Side-chain swaps in an antibody against alpha-ribazole phosphatase

Our target is alpha-ribazole phosphatase from Enterobacterales: MRLFLVRHGQTEANLSGVFCGTTDVHLTEIGVAQARQVADWLKDIDFTSAACSGLARAKQTADIVLQSHALTAVPDTTLNEMHFGDWEMRHHRDLQREDAENWAAWVADWQHARPTAGESFPEFSMRIERAAQALLTQNNVQGNHLWVAHQGALSLLLAKLLAMPAAAMWHFHFEQGTYSVLDIQDGCVTLRAFNQRTSWQLESRE

Our starting binder is an antibody Fv with a heavy and a light chain: VH: EVTLKESGPALVKPTQTLTLTCTFSGFVPIKLGIEDGWIRQPPGKALEWLANINEDNIKHYNPSLKNRLTISKDTSKNQVVLTMTNMDPVDTATYYCARAQLGTFYVWGQGTMVTVSS VL: DIQMTQSPSSLSASVGDRVTITCLASEDIKGDVAWYQQKPGKAPKLLIYAADNLQSGVPSRFSGSGSGTDYTLTISSLQPEDFATYYCQQYRYNVYTFGGGTKVEIK

Here is the predicted structure of the unmutated complex.
């Protein structure tokens, strides 16, 4: 299979620099323009299937990317961003004062910590692992597939698909208004392109 | 373990555009709230913040200089670039690049002196 | 646009003295203040963040305090290596402002 990965377009949460997990914010005008640019680059791709996270910003991005396609992305909550609990829509400078103890614990060891009333990293990692294993264990899936999700979800998914430690996710910064491409065959994953800003050139699969 | 180094012209004529490059060396830690920015200091005067850019290409500028400044990233070279248009002798300063985490500049370059004169 | 008024602009003190430098913000910055030390010919160095948190590797004789609009950097026992200019910086919003600086001279 060929998997196209897209991070949702810009939101007001990105502009203000707040934590945003399951809070259902929408795209900015720039975020919409970013999704349209990706739509233009992928307009000639024949997608066999599409999925997005259950969050509005991912669904909006997916709907725009697929605007010239006869396909709607299927929501999948395993692709949701990490749930930040009480940290949702708050800036780190506020958390340093207002939730100082848990903030300090998370900064010291994010892999074992939990945002207050949120999803721990192990819980987040486990559901993204399920999504990765579903891709790796599929047999003879053909065609082009689109997944629209979030920075944390996509970067961790990519690390797991490439058989890397979870901490490797920090090496994969998915840019808004771009797309990335994986080839997955018989459990073998190849990163073909990362953060592309041009029309995808169709290559025959060998 | 991150180090920063500024590069660019030491002398610029009035009205010209200044281009400064900050090159990053070493491992970039896995940290939330990282921004790269530019601060200048005229000889014998206070520090003045110019611009910041984050990993999502979100940019912020000093409002008094906004129309003259552009900050960008060249990730292929591990560089952050500042351009400043319509240079004037009053813009003579040492220009620093710096890395911020959570709004505070914890790593600085050594600075580069830019003189603006005829 | 938040202005930072730093005082005094300069001071002279002896080794062992307690030194206090103040910054007044034009509005409540809720503790989003940092303090920097700059030695002649060198880049600034972060000392204090979030009003009262000591940066790693900074001597414990440095401390920060304050709230609202009023913030203070204190050096409890001035040392010869503390000869420098000190700057406050606000980071409450996405527009950053430095104070005018305080030059500390050692007699």

The site on the target includes aromatic residues such as F19, W103, W106, W110 and W170, a polar helical stretch from H92 to R97, and R7, H173 and E175. Antibody residues are always labelled heavy or light, and all others belong to the target. Numbering runs sequentially along each chain and follows no antibody scheme. Every structure and every change in binding comes from a model's prediction, and nothing is measured.

Round one pairs heavy D56→P + light Y93→Q, and predicted binding is weaker. Heavy D56, in CDR-H2, forms a salt bridge with R7 and a hydrogen bond to H173, while light Y93, in CDR-L3, only grazes R93. The variant cannot be placed reliably on the target. Losing the carboxylate is a plausible cause, but we cannot separate the swaps. The starting design remains the current lead.

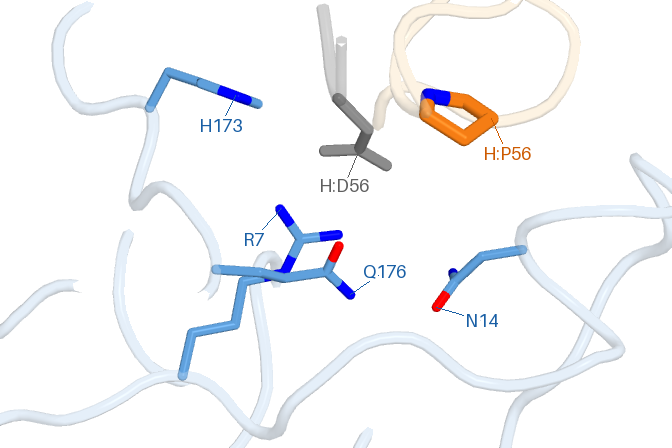
Heavy D56→P near target R7 and H173, with the old side chain gray, the new one orange and target residues blue. The close-ups each come from a single predicted structure, whose polar contacts are dashed; the text follows the consensus of the predictions, so the two can differ.

Round two tries light N94→D, and the modelled interaction gets stronger. The asparagine, in CDR-L3, brushes L15 and R93, whereas aspartate forms a salt bridge with R93. A side chain of nearly the same shape now complements the arginine's charge, which probably explains the gain. We carry it forward.

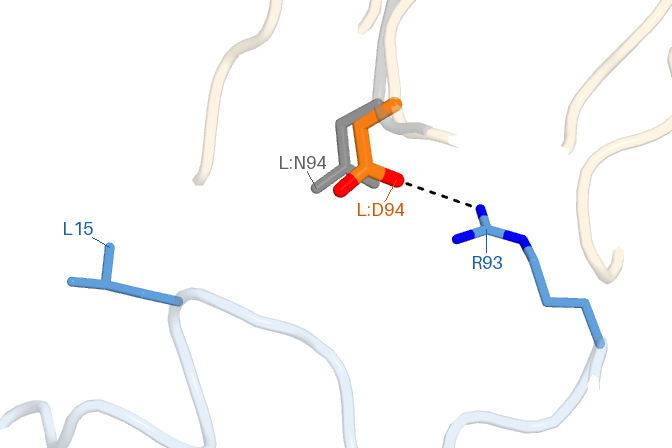
Light N94→D beside target L15 and R93.

In round three, heavy L32→Y greatly reduces predicted binding. The leucine, in CDR-H1, rests against W103 and W106, and with tyrosine there is no dependable bound arrangement. Perhaps the larger ring cannot be accommodated in this version of the interface. The current lead stands.

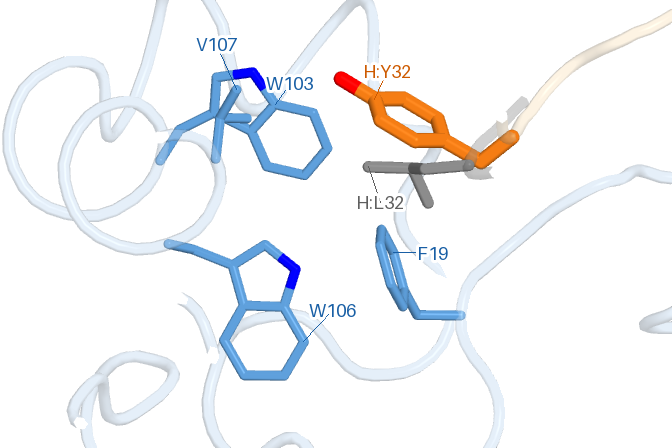
Heavy L32→Y among target F19, W103 and W106.

Round four, heavy K31→M + light D52→Q, underperforms badly in silico and is dropped. Heavy K31, in CDR-H1, has only a glancing contact with W170, and light D52, in CDR-L2, has no consistent partner. Both swaps remove a charge, but these sparse contacts do not explain why the predicted complex becomes unreliable.

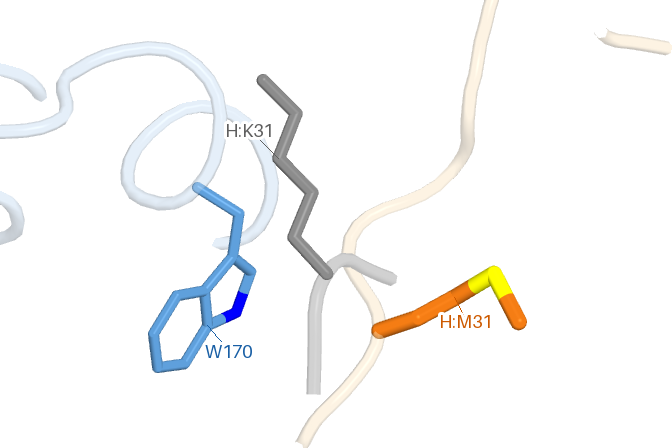
Heavy K31→M next to target W170.

Round five brings light G31→E, which is expected to reduce affinity. An acid near R97 might seem attractive, yet glutamate at this CDR-L1 position only skims the arginine, as glycine does. Elsewhere, heavy I30 loses its packing against W170, which may reflect a shift in how the antibody sits. We keep the glycine.

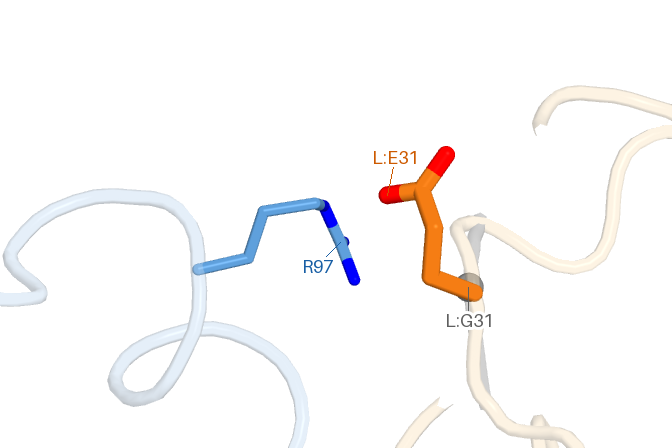
Light G31→E next to target R97.

With heavy L102→F in round six, predicted binding is improved. This CDR-H3 residue still lies against H92 and W103, and it adds a backbone hydrogen bond to H92. Light Y91 gains a hydrogen bond to Q96, while heavy E55 loses one to H173. A flat, nonpolar ring likely suits its aromatic neighbours better than leucine does. This becomes the current lead.

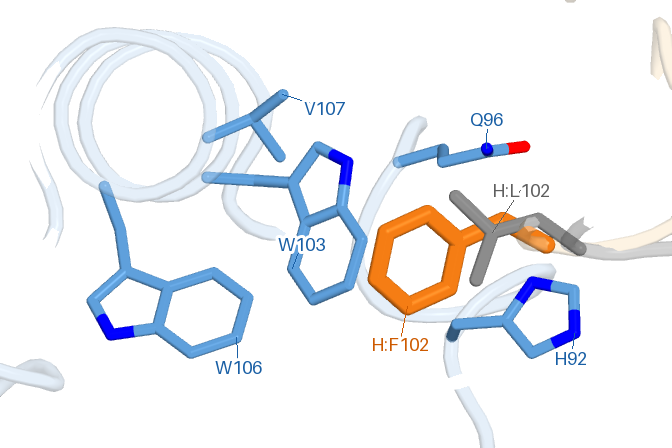
Heavy L102→F with target H92, Q96 and W103.

Round seven changes the same position, heavy F102→Q, and the modelled interaction gets much weaker. Where phenylalanine engages H92 and W103, glutamine leaves no trustworthy complex to inspect. Since leucine works and phenylalanine does better, the position appears to need a hydrophobic side chain. Phenylalanine stays.

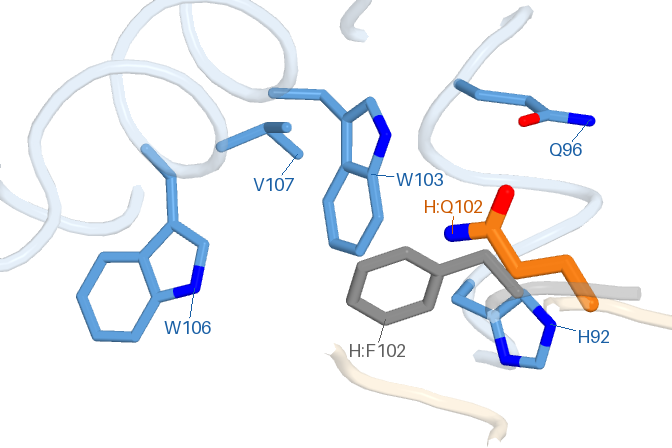
Heavy F102→Q with target H92, W103 and W106.

Round eight returns to heavy L32→Y, and predicted binding is essentially unchanged. Leucine now contacts F19, W106 and W170, and tyrosine meets the same residues. The only sequence difference from round three is heavy F102, so tolerance of tyrosine seems to depend on that residue. The swap is not adopted.

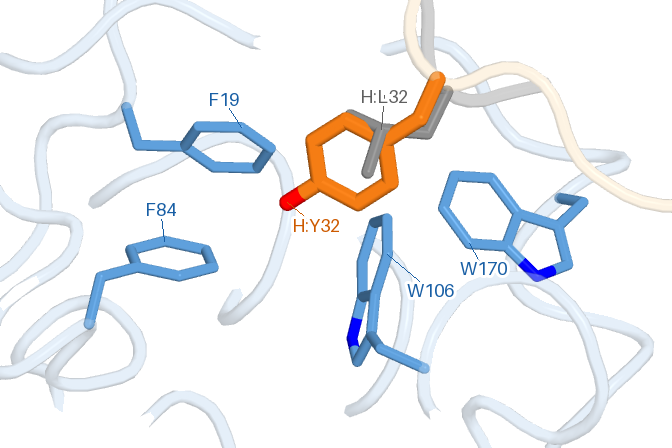
Heavy L32→Y among target F19, W106 and W170.

Round nine combines heavy L32→Y + heavy E55→L, and the pair outperforms the current lead in silico. Tyrosine adds F84 to its partners. In CDR-H2, heavy L55 retains the backbone hydrogen bond to H173 and also packs against that residue, although light Y91 loses its bond to Q96. Because tyrosine alone is neutral, heavy L55 appears to make the difference, at least alongside it, perhaps by offering the histidine a nonpolar surface. Both swaps go forward.

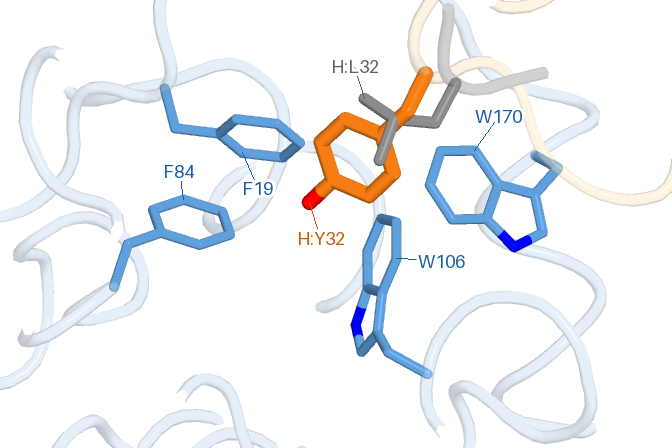
Heavy L32→Y with target F19, F84, W106 and W170.

In round ten, light D94→L weakens predicted binding. The salt bridge to R93 disappears, and leucine finds no lasting contact in its place. Aspartate has now beaten both a neutral amide and a hydrophobic side chain, which points to charge as the useful feature. We retain it.

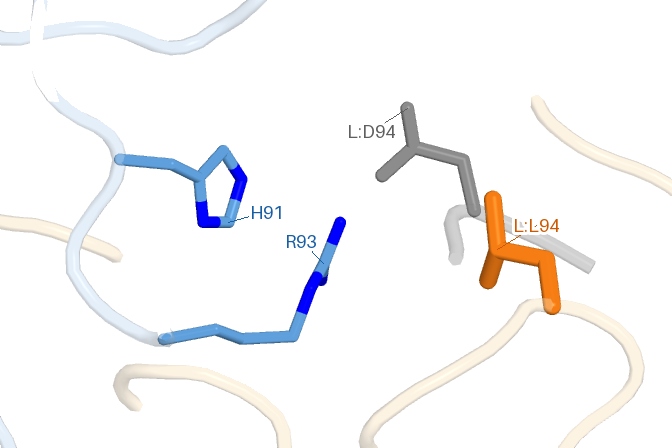
Light D94→L near target H91 and R93.

Round eleven, heavy I30→L + light R92→W, leaves predicted binding about level. Heavy L30, in CDR-H1, adds W106 to the existing contacts with W110 and W170. In CDR-L3, light W92 keeps the backbone hydrogen bond to R93 and leans against that residue. It removes a positive charge near R93 and R97, but gives up a salt bridge with target D94. Gains and losses may cancel, and neither swap is kept.

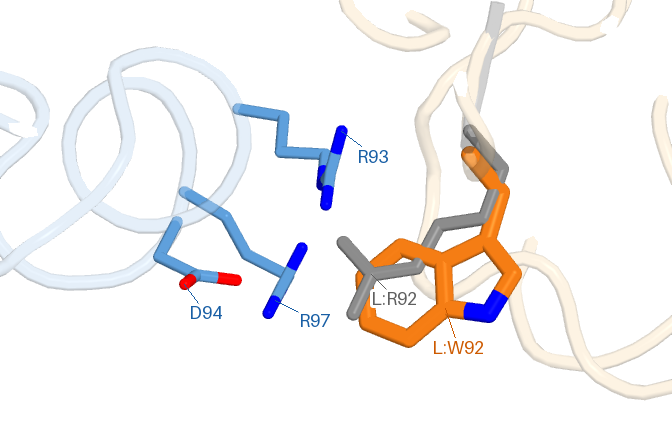
Light R92→W beside target R93, D94 and R97.

Round twelve introduces heavy I30→P + heavy N57→H, a combination expected to enhance affinity. Proline preserves the packing against W110 and W170 and may stiffen its loop. In CDR-H2, histidine makes a hydrogen bond to E175, where asparagine has no regular partner. Either could contribute, and both join the current lead.

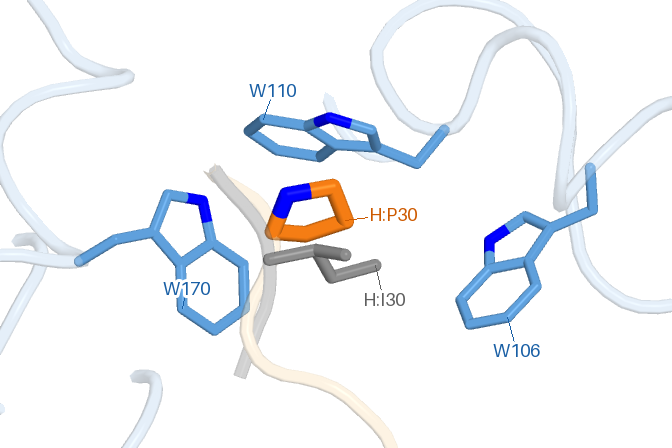
Heavy I30→P with target W106, W110 and W170.

For round thirteen we have heavy P30→N + light Y93→T, with little change in the modelled interaction. Heavy N30 holds on to W110 but loses W170, and heavy P29 also loses W170, while heavy Y32 picks up contact with F19. Light T93 just grazes R93, like the tyrosine it replaces. The packing seems to redistribute without benefit, so the current lead stays.

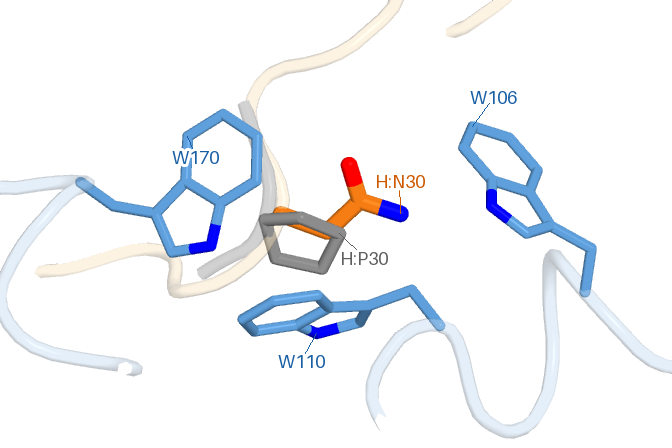
Heavy P30→N with target W106, W110 and W170.

Round fourteen tests light D32→S + light Y93→T, and predicted binding is stronger. Threonine now makes a backbone hydrogen bond to R93. Serine, in CDR-L1, gives up the aspartate's salt bridge to R97 and most of its contact with R93, and light K30 ends up near the similarly charged R97. These contacts do not readily explain the gain. Smaller side chains might let the backbone settle around R93, but neither swap is tested alone. We keep both.

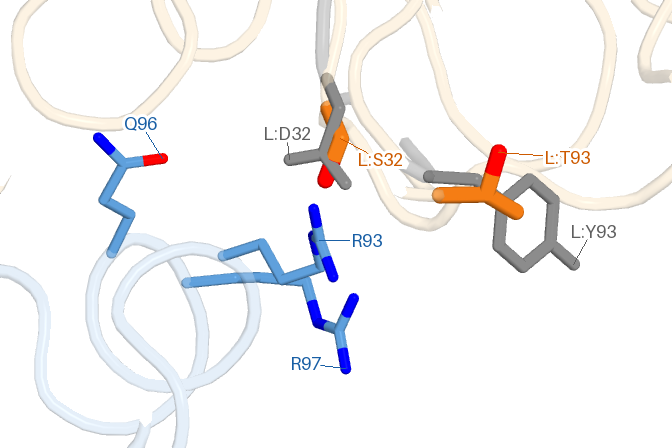
Light D32→S + light Y93→T near target R93, Q96 and R97.

Round fifteen makes light Y49→N + light Y91→D, and predicted binding holds roughly steady. Light N49, in the framework, just reaches Q96, where tyrosine has no stable contact. Light D91, in CDR-L3, loses the hydrogen bond to Q96 but preserves the backbone bond to R93. The Q96 bond may therefore be dispensable. Neither swap is taken up.

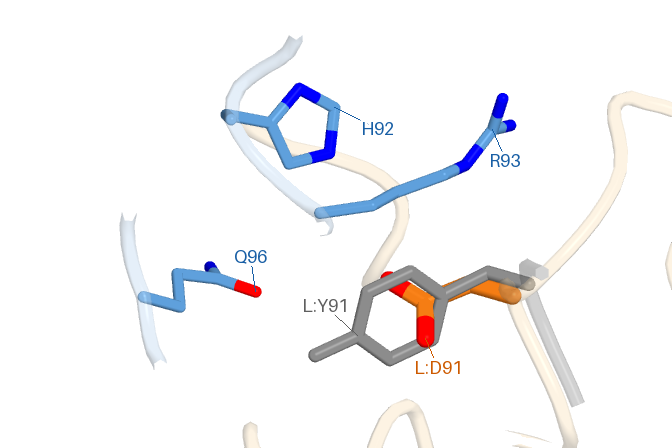
Light Y91→D beside target H92, R93 and Q96.

The best design of the series is the one from round fourteen: VH: EVTLKESGPALVKPTQTLTLTCTFSGFVPPKYGIEDGWIRQPPGKALEWLANINLDHIKHYNPSLKNRLTISKDTSKNQVVLTMTNMDPVDTATYYCARAQFGTFYVWGQGTMVTVSS VL: DIQMTQSPSSLSASVGDRVTITCLASEDIKGSVAWYQQKPGKAPKLLIYAADNLQSGVPSRFSGSGSGTDYTLTISSLQPEDFATYYCQQYRTDVYTFGGGTKVEIK

It carries heavy I30→P + heavy L32→Y + heavy E55→L + heavy N57→H + heavy L102→F, together with light D32→S + light Y93→T + light N94→D. Its interface is modelled with confidence, and its predicted binding is far stronger than that of the start.

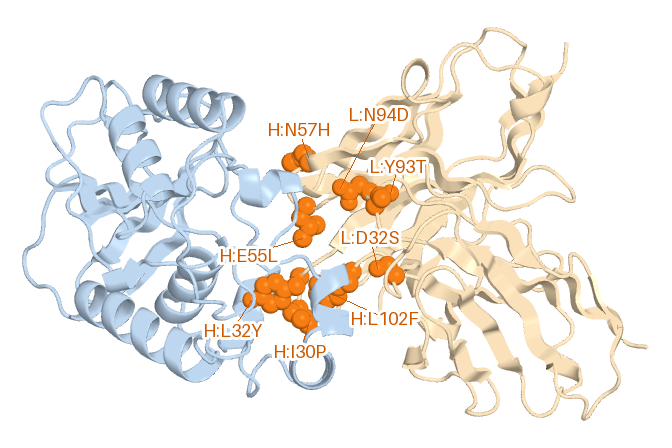
The final complex, with the target pale blue, the binder pale orange and side chains that differ from the start as orange spheres.

So what does this target want? Over its aromatic surface, the predictions favor rings and nonpolar packing: heavy F102 against H92, W103 and W106, and heavy F27, heavy P29, heavy P30 and heavy Y32 around W170. Heavy K31 lies there too and bonds to the W170 backbone. In CDR-H2, they favor a hydrophobic heavy L55 on H173, an acidic heavy D56 facing R7, and heavy H57 bonding to E175. Around R93, they favor backbone hydrogen bonds from light residues 91 to 93 and an aspartate at light 94, with serine at light 32 and threonine at light 93 as a pair.

The predictions argue against glutamine at heavy 102, losing the charge at light 94, and glutamate at light 31. Replacing heavy K31 or heavy D56 also looks risky, though that evidence comes from paired swaps. Tyrosine at heavy 32 needs the right surroundings, and in this series it is tolerated only with phenylalanine at heavy 102.